# Reading a minibinder interface, swap by swap

Our target was a transcriptional repressor from unclassified Acidobacteriota.

Target sequence: MAPSPSHRVSTGERLNTAETTGKLQQAMATRGIRMTRQRRVILQVMDDAEQHLDVDQILERAQKIDSGVHLVTVYRTIDLLKKQGLIDELDLLHLRGDRHYYETHGPRDHIHVACLRCGKVREFESRLYEQLKEQIARDFHMKVTVSRTEVGGYCAECLQKKGSGE

Starting binder sequence: SRYDREFRRIKRRYRRLERELRSPGNREELRIHYEAAEREYRAAISAPGLSRREERRIWEDFEDDARFTLDVYQMVADKERQ

Predicted structure:
């Protein structure tokens, strides 16, 4: 029997990527923010990413395009994007110590599924999650306006490295 | 300018943090950034005919950038000590 498609794990940054392919660059330009060469490179790296990246990953990829990109430029670009509401900073289950990951700002209703070993983060949507929020609203007599859920574990690739049955 | 005392205080904070950084590359990046920021500030604040409001804006831009940069490289220094 085929797996149910209603609970499929997204295989990438589907919603965020579709909303942000080239979109961070366009959003910054529309807001009239000056677009330096290094800033454009950093935004290209973030727009092209199929997964959430941390600062070191952004810097490494940016330096392959323009070796003049420096760490502070990456942090400043991230800070600017955060202030414009275009990305969110993620501290998912304290993956890899004090590292932070960044995603395009989006709906608060989706679930982040993180691998605790490799740090890969995926988005998951489910009708059951909506039902849970509805139950909470009924049981507590409240309107739910913000919900954030993080689920941590080991992805299939990392499970092969740790061995079955661990 | 009226911000000279605060400017010198910021410069001292940069020098202190530069000494705390262990990586020569991180030290160089901090120095390059500060030198560019100082150059830009001095050019802007030297313009003839600045009002007090314009001087305050130039100072605040410099101070905001410096505070952010110091925060970033403090995080780097902390990571190096791990």
């Amino acid at each position: 029997m085929a797996p149910s498609p209603s609970h499929r794990v997204s295989t990438g940054e589907r919603l965020n990527t579709a909303e942000t392919t080239g979109k961070l660059q366009q959003a910054m330009a529309t807001r009239g923010i000056r677009m330096t060469r290094q800033r454009r490179v950093i935004l290209q790296v973030m727009d092209d990413a199929e997964q959430h990246l941390d600062v070191d990953q952004i810097l490494e990829r940016a330096q392959k395009i323009d070796s003049g990109v420096h760490l502070v430029t990456v942090y400043r670009t991230i800070d600017l994007l955060k202030k414009q509401g275009l990305i969110d900073e993620l501290d998912l289950l304290h993956l890899r110590g004090d590292r932070h990951y960044y995603e395009t700002h989006g709906p608060r209703d989706h679930i982040h599924v993180a691998c605790l070993r490799c740090g890969k983060v995926r988005e998951f949507e489910s009708r059951l999650y909506e039902q849970l929020k509805e139950q909470i609203a009924r049981d507590f007599h409240m309107k739910v306006t913000v919900s954030r859920t993080e689920v941590g574990g080991y992805c299939a690739e990392c499970l092969q490295k740790k061995g079955s049955g661990e | 300018s009226r911000y000279d005392r605060e400017f010198r205080r910021i410069k001292r904070r940069y020098r202190r943090l530069e000494r705390e950084l262990r990586s020569p590359g991180n030290r160089e990046e901090l120095r390059i950034h500060y030198e560019a920021a100082e150059r830009e500030y001095r050019a802007a604040i030297s313009a003839p005919g600045l009002s007090r409001r314009e001087e305050r804006r130039i100072w605040e831009d410099f101070e905001d950038d410096a505070r952010f940069t110091l925060d970033v490289y403090q995080m780097v220094a902390d990571k190096e000590r791990q």

Every complex here was modeled, and every binding outcome was predicted from those models rather than measured.

## 1. p.Phe68Glu

We began on the binder's third helix, where Phe68 lay against target Tyr75, Arg76 and Asp79. Swapping it for glutamate brought a predicted loss, so the starting sequence remained our working design. The mutant had no reliable placement on the target. Presumably a carboxylate, even near an arginine, could not replace the ring's broad nonpolar surface.

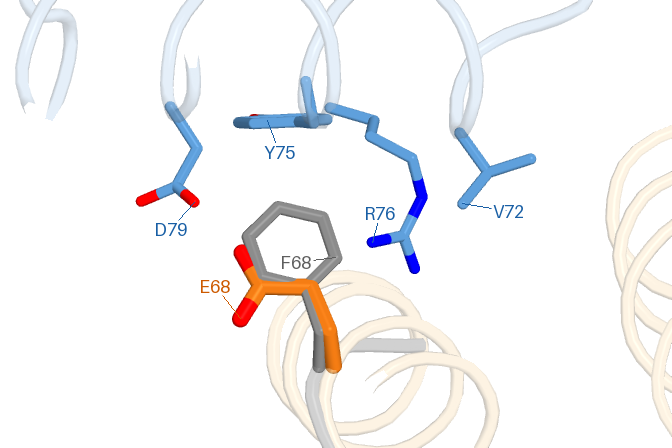
Binder p.Phe68Glu laid onto the earlier pose, with the old side chain gray, the new one orange, and target Val72, Tyr75, Arg76 and Asp79 blue. Here and below, any dashes link polar atoms that lie close in one sampled model; the text goes by what most predictions agree on, which may be fewer bonds.

## 2. p.Arg9Glu and p.Met75Leu

Next came a pair: binder Arg9, on helix 1, had no lasting target contact, while Met75, on helix 3, rested on target Tyr75. Together the swaps were expected to hurt. No convincing pose emerged, so contacts could not tell us whether the charge reversal or the branched leucine was responsible.

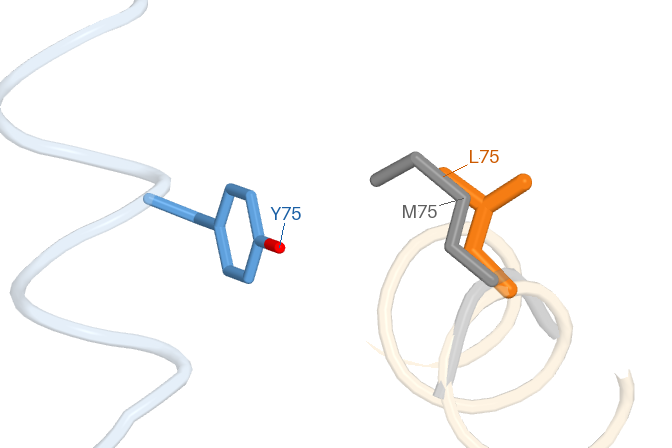
Binder p.Met75Leu beside target Tyr75.

## 3. p.His33Tyr and p.Arg42Glu

On binder helix 2, His33 just grazed target Val72 and Arg76, and Arg42 had no regular partner on the target. This mutant was expected to be a weaker binder, and its placement was uncertain. Tyrosine may have been too bulky, although the charge reversal could also have contributed.

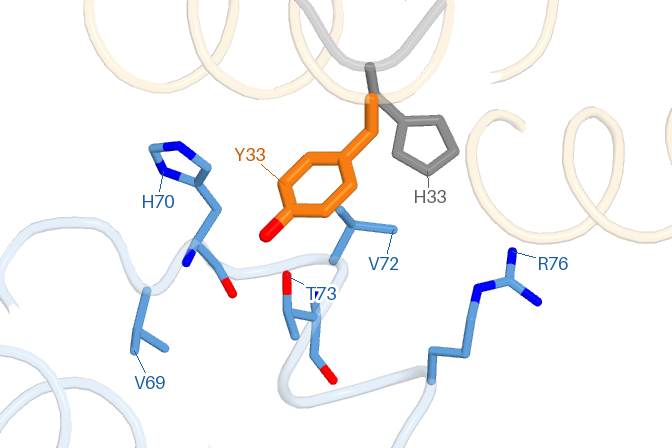
Binder p.His33Tyr laid onto the earlier pose, near target His70, Val72, Thr73 and Arg76.

## 4. p.Met75Tyr and p.Lys79Gln

Here both swaps fell on helix 3, where binder Met75 met target Tyr75 and binder Lys79 leaned on target Asp98. The result was a predicted loss, with no trustworthy pose to inspect. A rigid ring might have fitted poorly, or removing a positive charge near the aspartate might have cost some attraction.

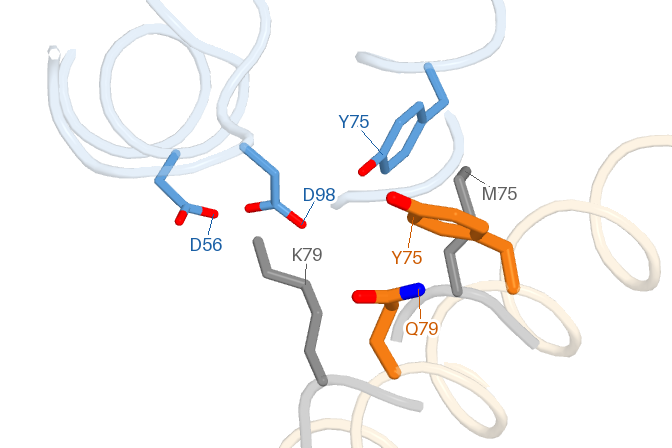
Binder p.Met75Tyr and p.Lys79Gln with target Asp56, Tyr75 and Asp98.

## 5. p.Ile45Leu and p.Asp65Glu

Binder Ile45, on helix 2, made no consistent target contact. Asp65, on helix 3, held target Arg76 through a salt bridge and a backbone hydrogen bond. Predicted binding was about unchanged, and we stayed with the starting sequence. Neither new residue engaged the target steadily, but binder Val72 picked up packing against the target's own Val72. Apparently the Asp65 interactions were dispensable, or their loss was offset.

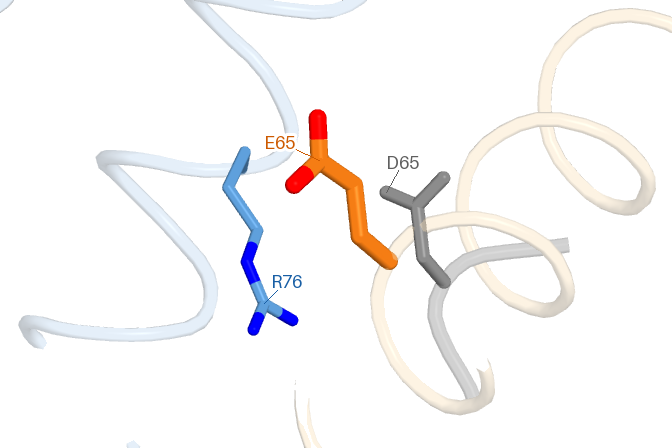
Binder p.Asp65Glu with target Arg76.

## 6. p.Asp64Glu

One position earlier on helix 3, binder Asp64 had no stable contact with the target. Lengthening it to glutamate gave a large predicted gain, and this mutant became the working design.

Glu64 formed a salt bridge with target Arg76. The charge was the same, so the likely explanation was reach: an extra methylene carried the carboxylate to the arginine. Elsewhere, binder His33 gained packing and a hydrogen bond with target His70, and binder Val72 settled against target Val72, suggesting that both helices sat more snugly.

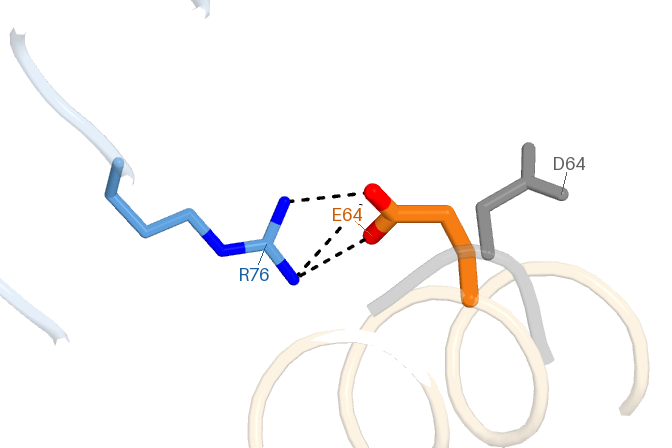
Binder p.Asp64Glu with target Arg76.

## 7. p.Val72Trp

In our new working design, binder Val72, on helix 3, nestled among target Leu71, Val72 and Tyr75. Tryptophan there was expected to hurt badly. It touched the same residues, but the binder shifted. Binder Asp65 gained a salt bridge to target Arg39, while binder His33 lost its hydrogen bond to target His70 and binder Met75 left target Tyr75. The big indole probably made room for itself at its neighbors' expense.

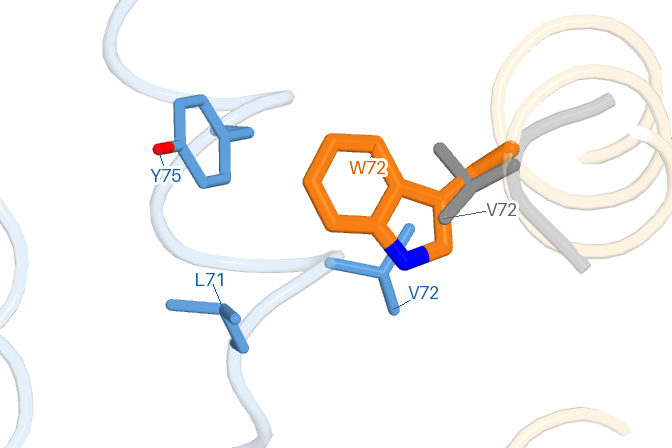
Binder p.Val72Trp with target Leu71, Val72 and Tyr75, the old binder laid onto the new pose.

## 8. p.Glu29Leu and p.Phe68Tyr

Binder Glu29, on helix 2, sat against target His70, while binder Phe68 covered target Val72, Tyr75, Arg76 and Asp79. Replacing both produced a large predicted loss and left the pose unresolved. Leucine removed a polar group near the histidine, and tyrosine added a hydroxyl to a packed ring; either could have been costly.

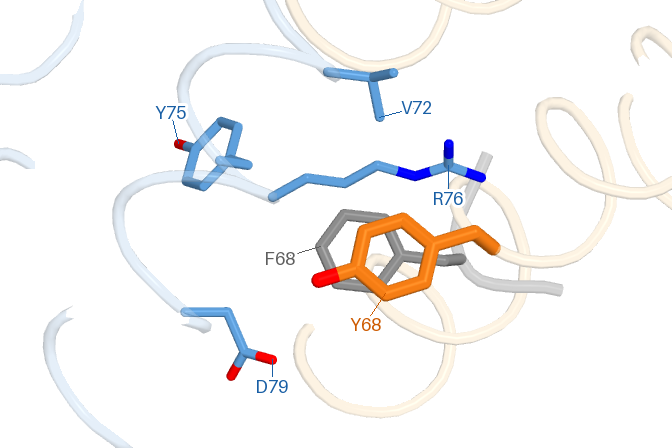
Binder p.Phe68Tyr with target Val72, Tyr75, Arg76 and Asp79.

## 9. p.Glu29Phe and p.Phe68Trp

The same binder positions changed again: Glu29, beside target His70, became phenylalanine, and Phe68, on the patch around target Tyr75 and Arg76, became tryptophan. This mutant was expected to be a much weaker binder. It could not be placed with confidence. Lost polarity at 29 and excess bulk at 68 were both plausible causes, and we could not separate them.

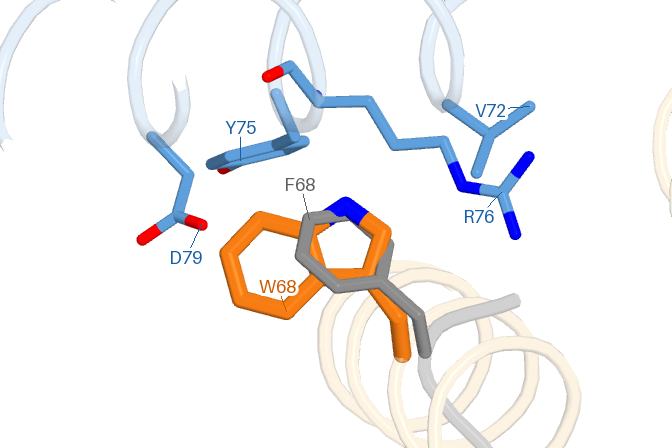
Binder p.Phe68Trp with target Val72, Tyr75, Arg76 and Asp79.

## 10. p.Asn26Lys and p.Asp65Asn

Binder Asn26, on helix 2, lacked a steady target partner, and binder Asp65 was salt-bridged to target Arg76. These swaps were expected to help, and both entered the working design.

Lys26 now lay against target Leu71, as did binder Tyr73, while Asn65 hydrogen-bonded to target Arg76. Lysine's long hydrocarbon stem could have suited the leucine, and with Glu64 already supplying a negative charge, a neutral amide may have sufficed at 65. The credit belonged to the pair.

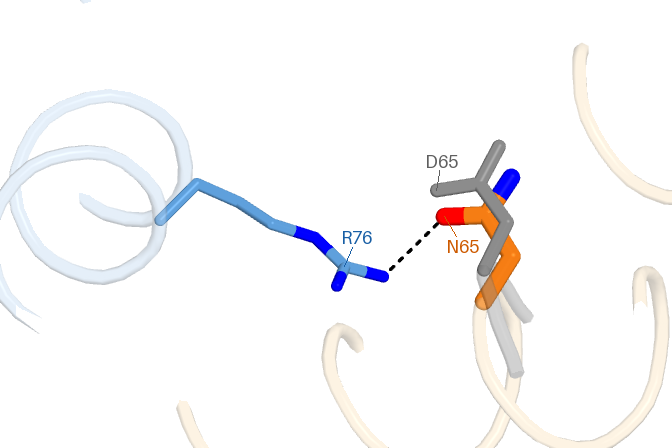
Binder p.Asp65Asn with target Arg76.

## 11. p.Met75Leu

This swap returned on its own, with binder Met75 still resting on target Tyr75. It was expected to make little difference, and methionine stayed. Leucine kept the contact, so a medium-sized nonpolar side chain seemed sufficient. That cast suspicion on p.Arg9Glu in mutant 2, although the surrounding design had since changed.

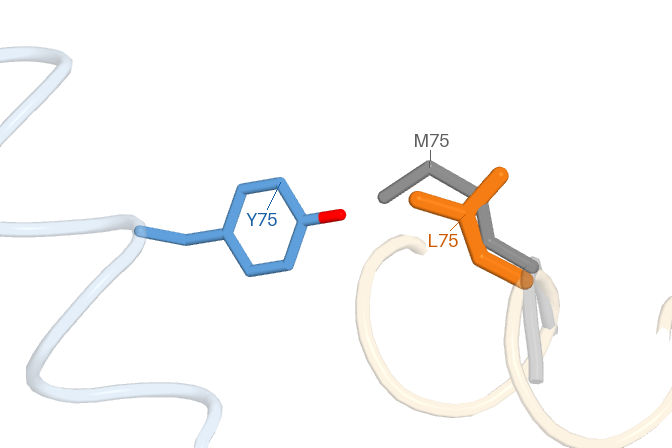
Binder p.Met75Leu next to target Tyr75.

## 12. p.Lys26Leu and p.Arg42Glu

Binder Lys26 touched target Leu71, whereas binder Arg42 had no persistent target contact. Swapping both yielded neither a predicted gain nor a loss, and the working design stood. Neither Leu26 nor Glu42 held a target contact. The lysine's packing therefore looked optional, hinting, without proof, that Asn65 had mattered more in mutant 10.

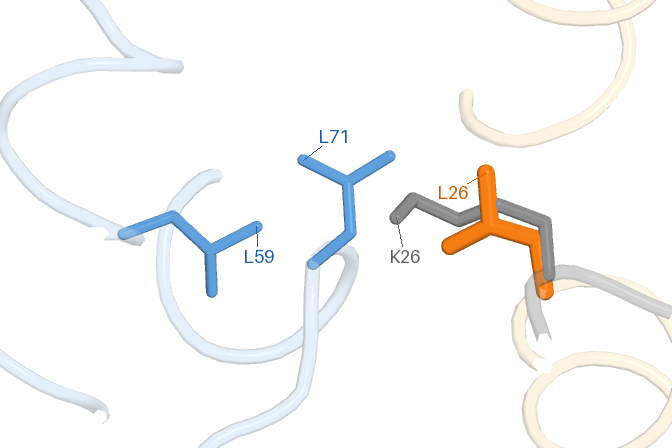
Binder p.Lys26Leu with target Leu59 and Leu71.

## 13. p.Glu29Arg and p.Glu64Asp

By now binder Glu29 both rested on target His70 and hydrogen-bonded to the backbone of target Leu71, while binder Glu64 paired with target Arg76. The predicted loss from these swaps was large, and no dependable pose remained. Shortening residue 64 reversed the swap from mutant 6, probably breaking its salt bridge. Arginine at 29, unable to accept a hydrogen bond as glutamate does, may have added to the damage.

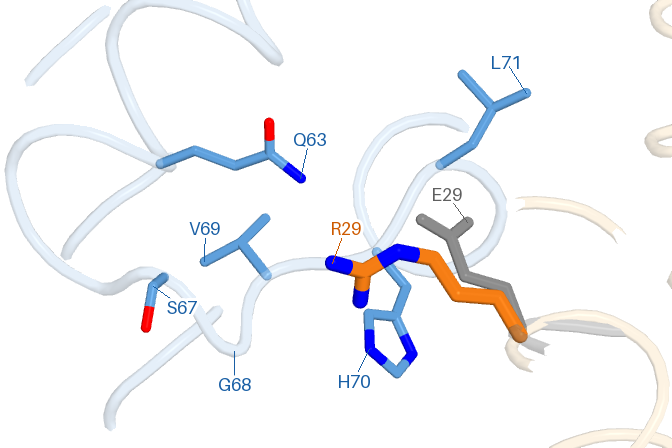
Binder p.Glu29Arg laid onto the earlier pose, near target Gln63, Val69, His70 and Leu71.

## 14. p.Leu21Ile

Binder Leu21 sat in a loop, with no sustained target contact. Isoleucine left predicted binding essentially level and was not kept. It found no partner either, so moving the side chain's branch probably mattered little to the interface.

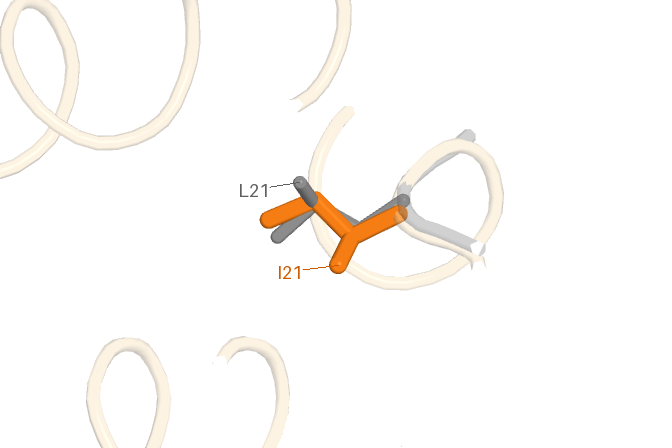
Binder p.Leu21Ile, with no target residue close enough to draw.

## 15. p.Ser23Asp

Binder Ser23, another loop residue, likewise had no regular hold on the target. The aspartate mutant was expected to bind about as well, and serine remained. Asp23 made no lasting contact, its charge presumably too far from the target to count.

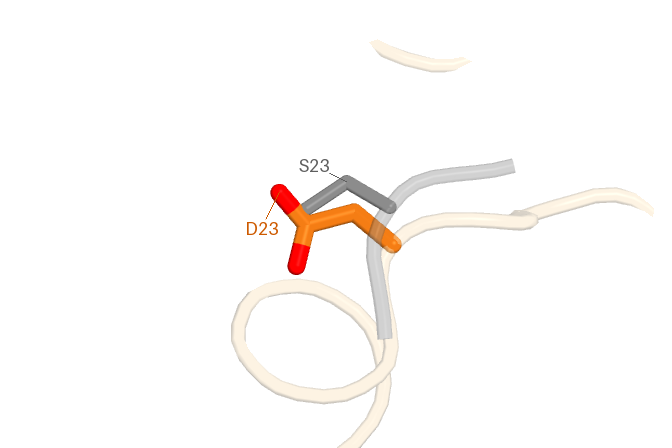
Binder p.Ser23Asp, with no target residue near enough to show.

## What the predictions favored

The best design overall was mutant 10, carrying p.Asn26Lys, p.Asp64Glu and p.Asp65Asn. It had a confidently modeled interface and was expected to be a much stronger binder than the start.

Final binder sequence: SRYDREFRRIKRRYRRLERELRSPGKREELRIHYEAAEREYRAAISAPGLSRREERRIWEDFEENARFTLDVYQMVADKERQ

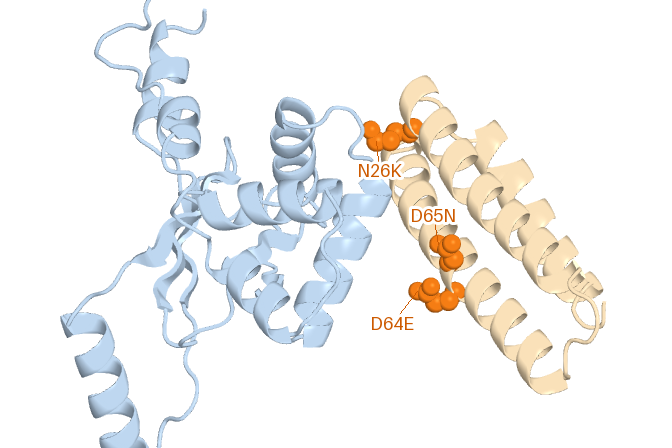
The final complex, with the target pale blue, the binder pale orange, and side chains that differ from the start as orange spheres.

So what did this target want? The predictions favored a closely fitted nonpolar center on binder helix 3, covering target Leu71, Val72 and Tyr75: phenylalanine at 68, compact valine at 72, and methionine or leucine at 75. Binder Tyr73, never varied, added packing and a hydrogen bond to the backbone of target Val72.

Around that center, they favored polar groups with suitable reach. The clearest case was glutamate at binder 64 for target Arg76, with asparagine alongside at 65. On helix 2, binder Glu29 and His33 supplied packing and hydrogen bonds around target His70, though neither was changed alone, while position 26 appeared more forgiving.

The predictions argued against glutamate at binder 68, tryptophan's bulk at 72 and the shorter acid at 64. Less certainly, because those swaps came in pairs, they also disfavored replacing Glu29 or putting larger aromatic side chains at 33, 68 and 75.